The target is a carboxymuconolactone decarboxylase-like domain-containing protein from Actinomycetes.

Target sequence: MTAMTQRMKFWGRMSAFARAQLRLTTAAKEGLGDPVLAELVVLRASQLNRCAFCIDMHVTNLREAGVGPRRIDLLPAWEESGDLYTARERAALALTEAVTVLTDGFVPDAVYARAAAHFDETELAHLIAVIVAINNWNRVNVTVRQPPGEEL

Starting nanobody, numbered sequentially along the chain: EVQLVESGGGVVQPGRSLRLSCAASGFFVAFSDLHWVRQAPGKGLEWIGNIKPIGTANYNPSLKSLVTISRDDSTNTLYLQMNSLRAEDTAIYYCARVPPNVVSVPGDIDGFDSWGKGTLVTVSS

Predicted starting complex, target first:
Amino acid sequence: MTAMTQRMKFWGRMSAFARAQLRLTTAAKEGLGDPVLAELVVLRASQLNRCAFCIDMHVTNLREAGVGPRRIDLLPAWEESGDLYTARERAALALTEAVTVLTDGFVPDAVYARAAAHFDETELAHLIAVIVAINNWNRVNVTVRQPPGEEL
Amino acid sequence: EVQLVESGGGVVQPGRSLRLSCAASGFFVAFSDLHWVRQAPGKGLEWIGNIKPIGTANYNPSLKSLVTISRDDSTNTLYLQMNSLRAEDTAIYYCARVPPNVVSVPGDIDGFDSWGKGTLVTVSS
Repeated sequence: MTAMTQRMKFWGRMSAFARAQLRLTTAAKEGLGDPVLAELVVLRASQLNRCAFCIDMHVTNLREAGVGPRRIDLLPAWEESGDLYTARERAALALTEAVTVLTDGFVPDAVYARAAAHFDETELAHLIAVIVAINNWNRVNVTVRQPPGEEL
Repeated sequence: EVQLVESGGGVVQPGRSLRLSCAASGFFVAFSDLHWVRQAPGKGLEWIGNIKPIGTANYNPSLKSLVTISRDDSTNTLYLQMNSLRAEDTAIYYCARVPPNVVSVPGDIDGFDSWGKGTLVTVSS
């Protein structure tokens, strides 16, 4: 057996939890109004948490949305990628870093203020919710070793 | 086990509307590329349209004004709304799934890894 053997079919076993997580995910994305932005955020969080299943899924989603390969491939280095990402996208990505790797600096006031400059209060609440929601998906899938490209 | 189960078919009068449902299990509709396809008596399969995790639904141009595809992620259900039904809309209607992490080509009906059993819609006066 390889180290990649799945430990549990969590989402099927925990169907009520799965439905709640889906409602949480849908509610979070609904008010953000920019599905490419949301996918970049969830892909970045998934990279930070090293969730192979989620990375594979969200790269596929971005490709199907017509997002260019450079914007997908260079996302781990978004800070070094200049105008490849808009100022609004960069603000969202900075917040994604801070909320995901929470105890490595918490959420600095400057990072929050940057996000608040590009997202109104309602949008910012949805952005925070999107980041938190994907972190839940990442944590379960990494814990149970969900293989990329396979059924949840 | 991946399953797709269509429902909502039946006999309906011309000019009426009908909504079909496709209940999914074993996977999440929210993360899937899902298609509606139909087969009229004596004819081949006809692609109706699809809905992807990102973006709006895509439709067969000849049917675009008559159909709407939607989904409810919380109930894990795909829908096909059909309006102004005509006799030529009589068909078995199927929902189908593209395999995970495969980019679909619009109108390609050879790329599905799972099909429902179908639900019969009969449009008759």

All structures and binding effects described here are predicted by computation, and none has been measured in the lab.

## Variant 1: F28W+F31W

Two phenylalanines in the binder's CDR1 become tryptophans. In the starting nanobody, which serves as the working design, Phe28 rests against the target's Trp11, Ala18, Leu22 and Leu152, while Phe31 sits among the target's Leu22, Met57, Trp137 and Leu152.

The pair is predicted to be deleterious and is not kept. The variant has no reliable pose from which to read new contacts. Tryptophan is still aromatic, so the trouble may be fitting its larger ring against this hydrophobic patch, though either change could be responsible.

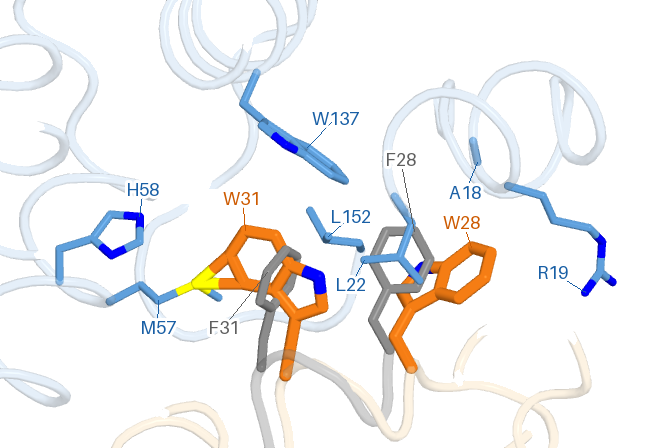
F28W+F31W, with old side chains in gray, new ones in orange, and the target's Ala18, Arg19, Leu22, Met57, His58, Trp137 and Leu152 in blue. Here and below, any dashes link polar atoms that lie close in one sampled model; some don't hold up in repeat predictions, and the text doesn't count them.

## Variant 2: F28E+F31N

The same two binder rings, which share the target's Leu22 and Leu152, give way to glutamate and asparagine.

This is predicted to be strongly deleterious, and both phenylalanines stay. The binder cannot be placed with confidence. A likely reason is that charged and polar groups are costly to bury against nonpolar side chains, and they replace little of the surface the rings provide.

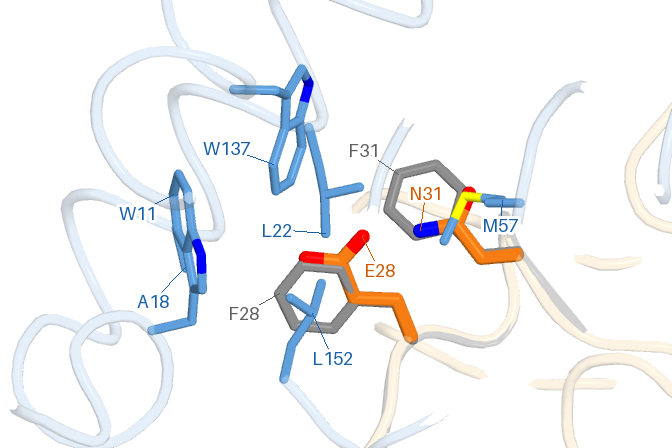
F28E+F31N laid onto the working design's pose, with the target's Trp11, Ala18, Leu22, Met57, Trp137 and Leu152.

## Variant 3: F31Y

This change adds a hydroxyl to the binder's Phe31, the ring surrounded by the target's Leu22, Met57, Trp137 and Leu152.

The predicted effect is strongly deleterious, so the change is dropped. No dependable pose emerges, but the result shows that position 31 is sensitive on its own. The tip of the ring may have neither room for an oxygen nor a hydrogen-bond partner to offer it.

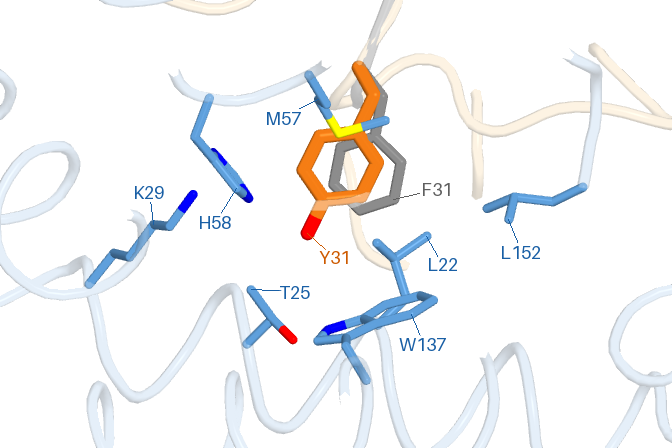
F31Y among the target's Leu22, Thr25, Lys29, Met57, His58, Trp137 and Leu152.

## Variant 4: G26V+R97Y

Valine replaces the binder's Gly26 in CDR1, which only grazes the target's Glu151. Tyrosine replaces Arg97 in CDR3, which forms a salt bridge with that same glutamate.

Together they are predicted to be deleterious, and neither is carried forward. The new contacts are too uncertain to describe. Losing the charge pair is a plausible cause, although this variant cannot separate it from the effect of the valine.

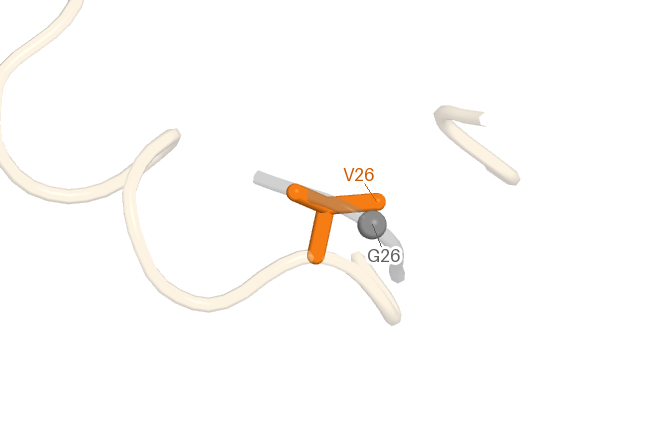
G26V, with no target residue near enough to be drawn.

## Variant 5: R97L+N101M

Here two CDR3 residues become hydrophobic. In the working design, Arg97 pairs with the target's Glu151, and Asn101 both touches and hydrogen-bonds to the target's Asp56.

The combination is predicted to be strongly deleterious and is set aside. There is no trustworthy pose to inspect. Neither leucine nor methionine can donate a side-chain hydrogen bond, so the two acidic target residues probably lose their polar partners.

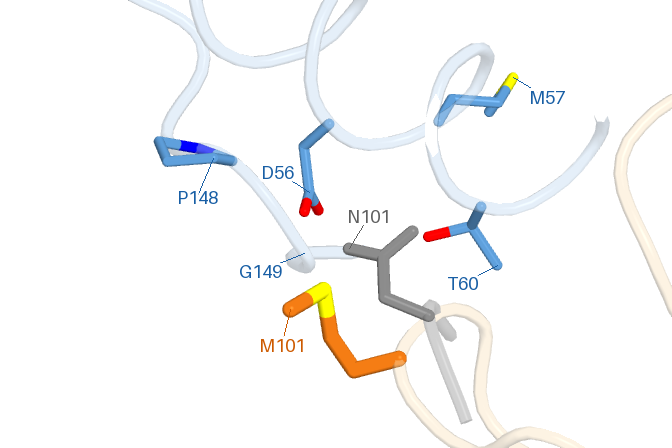
N101M near the target's Asp56, Met57, Thr60, Pro148 and Gly149.

## Variant 6: R97Y

Tyrosine now replaces the binder's Arg97, the salt-bridge partner of the target's Glu151, with no accompanying change.

On its own it is predicted to be deleterious, so arginine stays. The pose is again uncertain, but this change evidently needs no help from G26V to set the design back. All the variants lacking Arg97 fare worse, which suggests that a positive charge facing Glu151 matters.

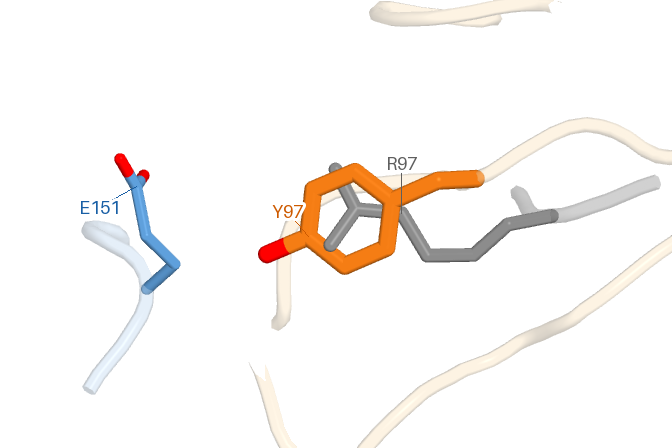
R97Y beside the target's Glu151.

## Variant 7: N101T

The binder's Asn101, which hydrogen-bonds to Asp56 on a target helix, becomes threonine.

The change is predicted to be deleterious and is left out. Without a confidently modelled complex, the reason is tentative. Threonine is polar, but it is shorter and branches next to the backbone, so it may fail to reach Asp56 or may alter the shape of CDR3.

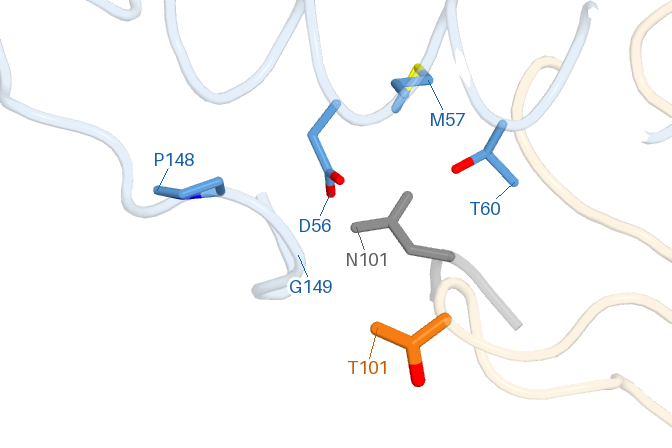
N101T with the target's Asp56, Met57, Thr60, Pro148 and Gly149.

## Variant 8: F31P

Proline takes the place of the binder's Phe31, whose ring contacts the target's Leu22, Met57, Trp137 and Leu152.

The prediction is strongly deleterious, and the working design stands. No convincing pose is found. Proline offers much less hydrophobic surface and restricts the backbone, so it could both vacate the patch and distort CDR1. Taken with the other replacements here, this points to a close fit for phenylalanine.

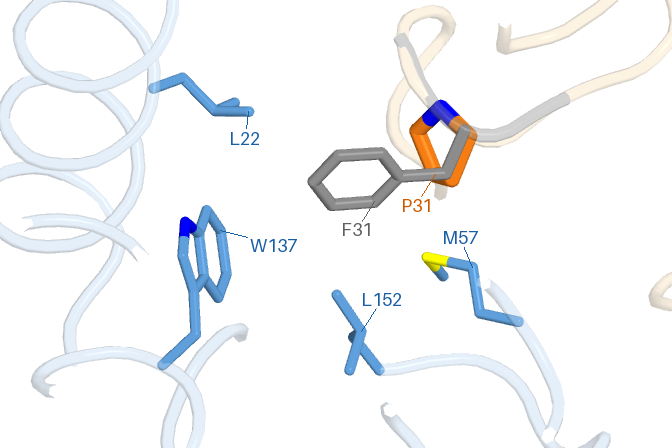
F31P with the target's Leu22, Met57, Trp137 and Leu152.

## Variant 9: P100R

In CDR3, the binder's Pro100 lies against Gly149 in the target's C-terminal loop. This variant makes it arginine.

The swap is predicted to be neutral and is not adopted. Arg100 touches the target's Met57 and Thr60 and hydrogen-bonds to the Met57 backbone, while the binder's Ser74 meets the target's Arg23. In exchange, the binder's Phe31 and Ile54 lose contact with the target's Leu22 and Asn61 respectively, and Asn101 loses its hydrogen bond to the target's Asp56. Gains and losses appear to cancel.

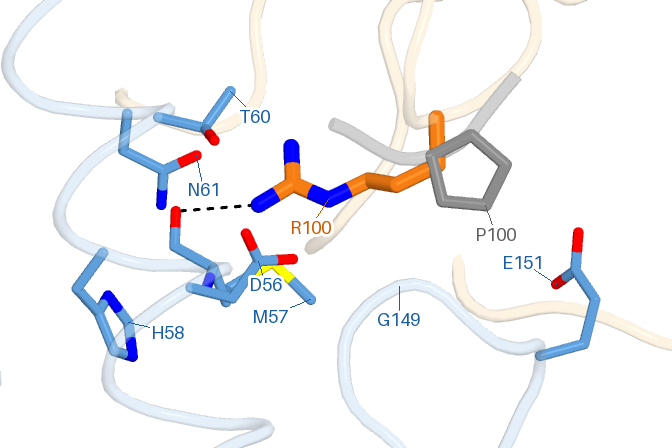
P100R with the target's Asp56, Met57, His58, Thr60, Asn61, Gly149 and Glu151.

## Variant 10: N101Q

Glutamine lengthens the binder's Asn101 by one carbon, extending the amide that sits against the target's Asp56.

The predicted effect is neutral, so asparagine remains. Gln101 contacts the target's Asp56, Met57 and Gly149, but without the hydrogen bond. Broader contact may make up for that loss, and the position seems to suit either amide better than threonine.

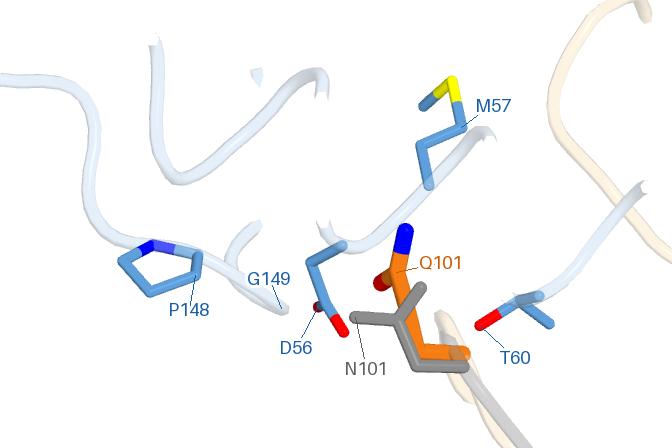
N101Q near the target's Asp56, Met57, Thr60, Pro148 and Gly149.

## Variant 11: P53T

The binder's Pro53, in CDR2, leans on Asn61 in a target helix. Here it becomes threonine.

This is predicted to be neutral and is not retained. Thr53 touches the same Asn61 and gains no other partner, which suggests that the proline ring is dispensable and that another small residue adds little.

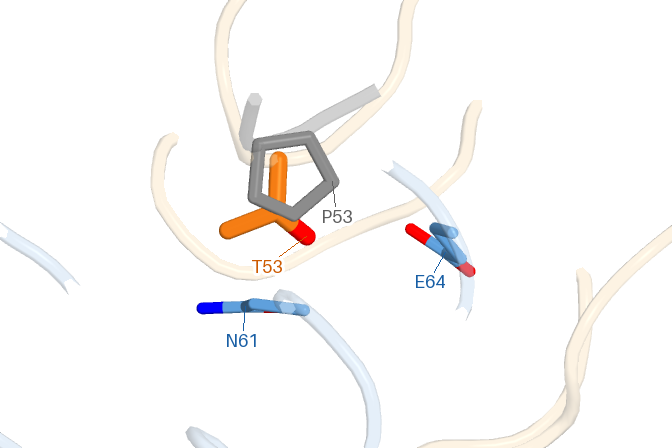
P53T beside the target's Asn61 and Glu64.

## Variant 12: K52S

Serine replaces the binder's Lys52, a CDR2 residue that lies against the target's Glu64.

The change is predicted to be beneficial, and K52S enters the working design. Ser52 only brushes Glu64, but the binder's Ser104 now hydrogen-bonds to it. Removing a lysine beside a glutamate might look costly, yet this lysine makes no salt bridge in the model. Trimming it may give Ser104 access to the carboxylate.

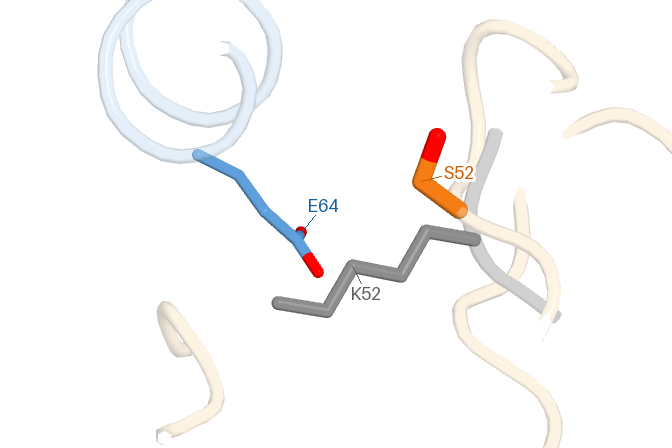
K52S beside the target's Glu64.

## Variant 13: P53R

With Ser52 in place, the binder's Pro53, which contacts the target's Asn61, becomes arginine.

Predicted to be beneficial, P53R joins K52S in the working design. Arg53 lies along the target's Thr60, Asn61 and Glu64, making both a salt bridge and a backbone hydrogen bond with Glu64. The binder's Ser52 also settles against Glu64, while Ser104 gives up its hydrogen bond. Arginine probably brings the reach and charge that threonine lacks, though threonine was tried with Lys52 still present.

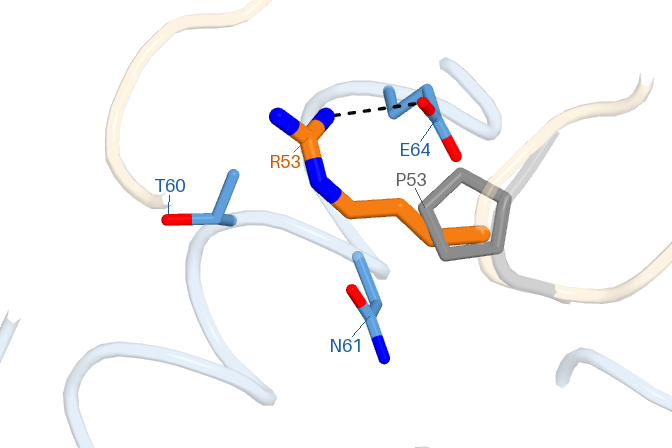
P53R with the target's Thr60, Asn61 and Glu64.

## Variant 14: R53Q

Glutamine replaces the binder's Arg53, which spans the target's Thr60, Asn61 and Glu64 and pairs with the glutamate's charge.

The result is predicted to be deleterious, so Arg53 is kept. Gln53 makes only glancing contact with those residues, and both the salt bridge and the backbone hydrogen bond disappear. A new contact between the binder's Ile54 and the target's Ala65 apparently does not compensate. Polarity alone seems insufficient here, although length and charge change together.

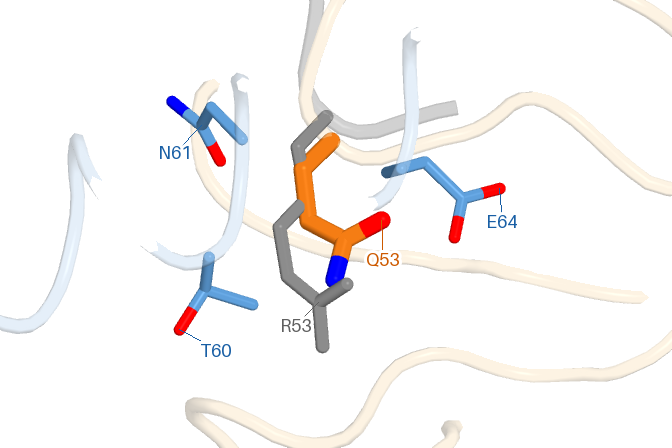
R53Q with the target's Thr60, Asn61 and Glu64.

## Variant 15: G26A+P100M

The binder's Gly26 becomes alanine and its Pro100 becomes methionine. In the current working design, Gly26 scarcely reaches the target's Glu151, and Pro100 only skims Gly149 and Glu151.

The pair is predicted to be beneficial, and both changes are carried forward. Ala26 remains at the fringe of Glu151, whereas Met100 packs against the target's Phe53, Gly149, Glu150 and Glu151. The target's Leu22 gains contact with the binder's Ala30 and loses it with Phe28. Flexible methionine plausibly fills space between the target's helix and terminal loop, but neither change is tested alone, so the credit belongs to the pair.

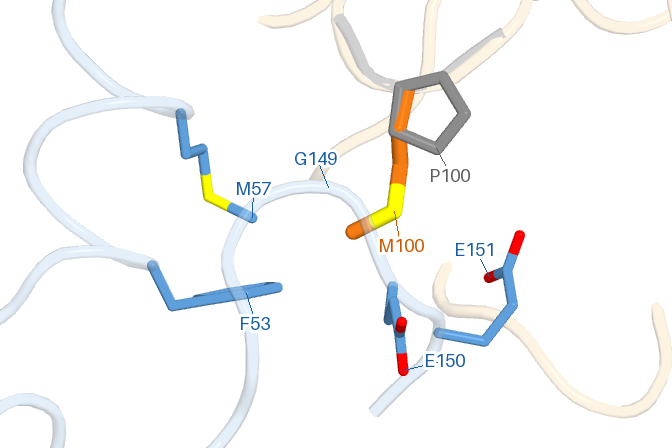
P100M with the target's Phe53, Met57, Gly149, Glu150 and Glu151.

## What the predictions favor

The best design overall is variant 15, which carries G26A+K52S+P53R+P100M. It is predicted to be far better than the starting nanobody, with moderate confidence in the modelled interface.

Final sequence: EVQLVESGGGVVQPGRSLRLSCAASAFFVAFSDLHWVRQAPGKGLEWIGNISRIGTANYNPSLKSLVTISRDDSTNTLYLQMNSLRAEDTAIYYCARVPMNVVSVPGDIDGFDSWGKGTLVTVSS

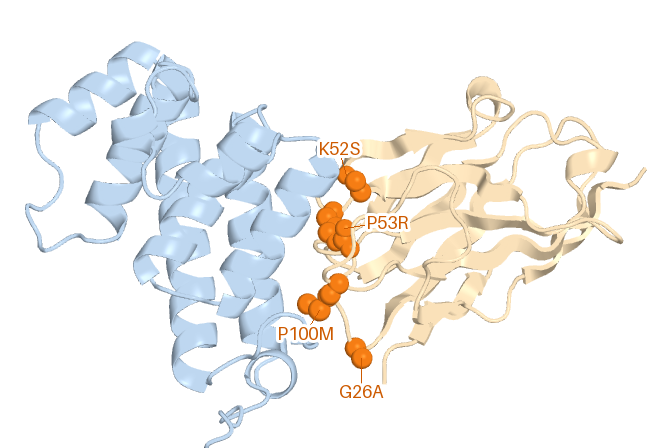
The whole final complex, with the target in pale blue, the binder in pale orange and side chains that differ from the start as orange spheres.

Against this target, the predictions favor a closely fitted hydrophobic CDR1 together with well-placed positive charges. The binder's Phe31 covers the target's Leu22, Met57, Trp137 and Leu152, with Phe28 alongside on Leu152. Tyrosine and proline are strongly disfavored at position 31, and enlarging both rings or making both positions polar is also unfavorable. Position 28 is never changed alone, so its own needs are less certain.

The target's Glu64 and Glu151 are best met by arginines at binder positions 53 and 97. Placement seems to matter as much as charge, since neighboring position 52 prefers a small serine to lysine. The binder's Asp33 still sits near the like-charged Glu64, and the effect of replacing it is untested.

At binder position 100, the predictions favor methionine reaching toward the target's Phe53 and terminal loop, at least when paired with Ala26. Position 101 does best with an amide, asparagine or glutamine, beside the target's Asp56. They argue against threonine there, against trading either arginine for an uncharged residue, and above all against disturbing Phe31.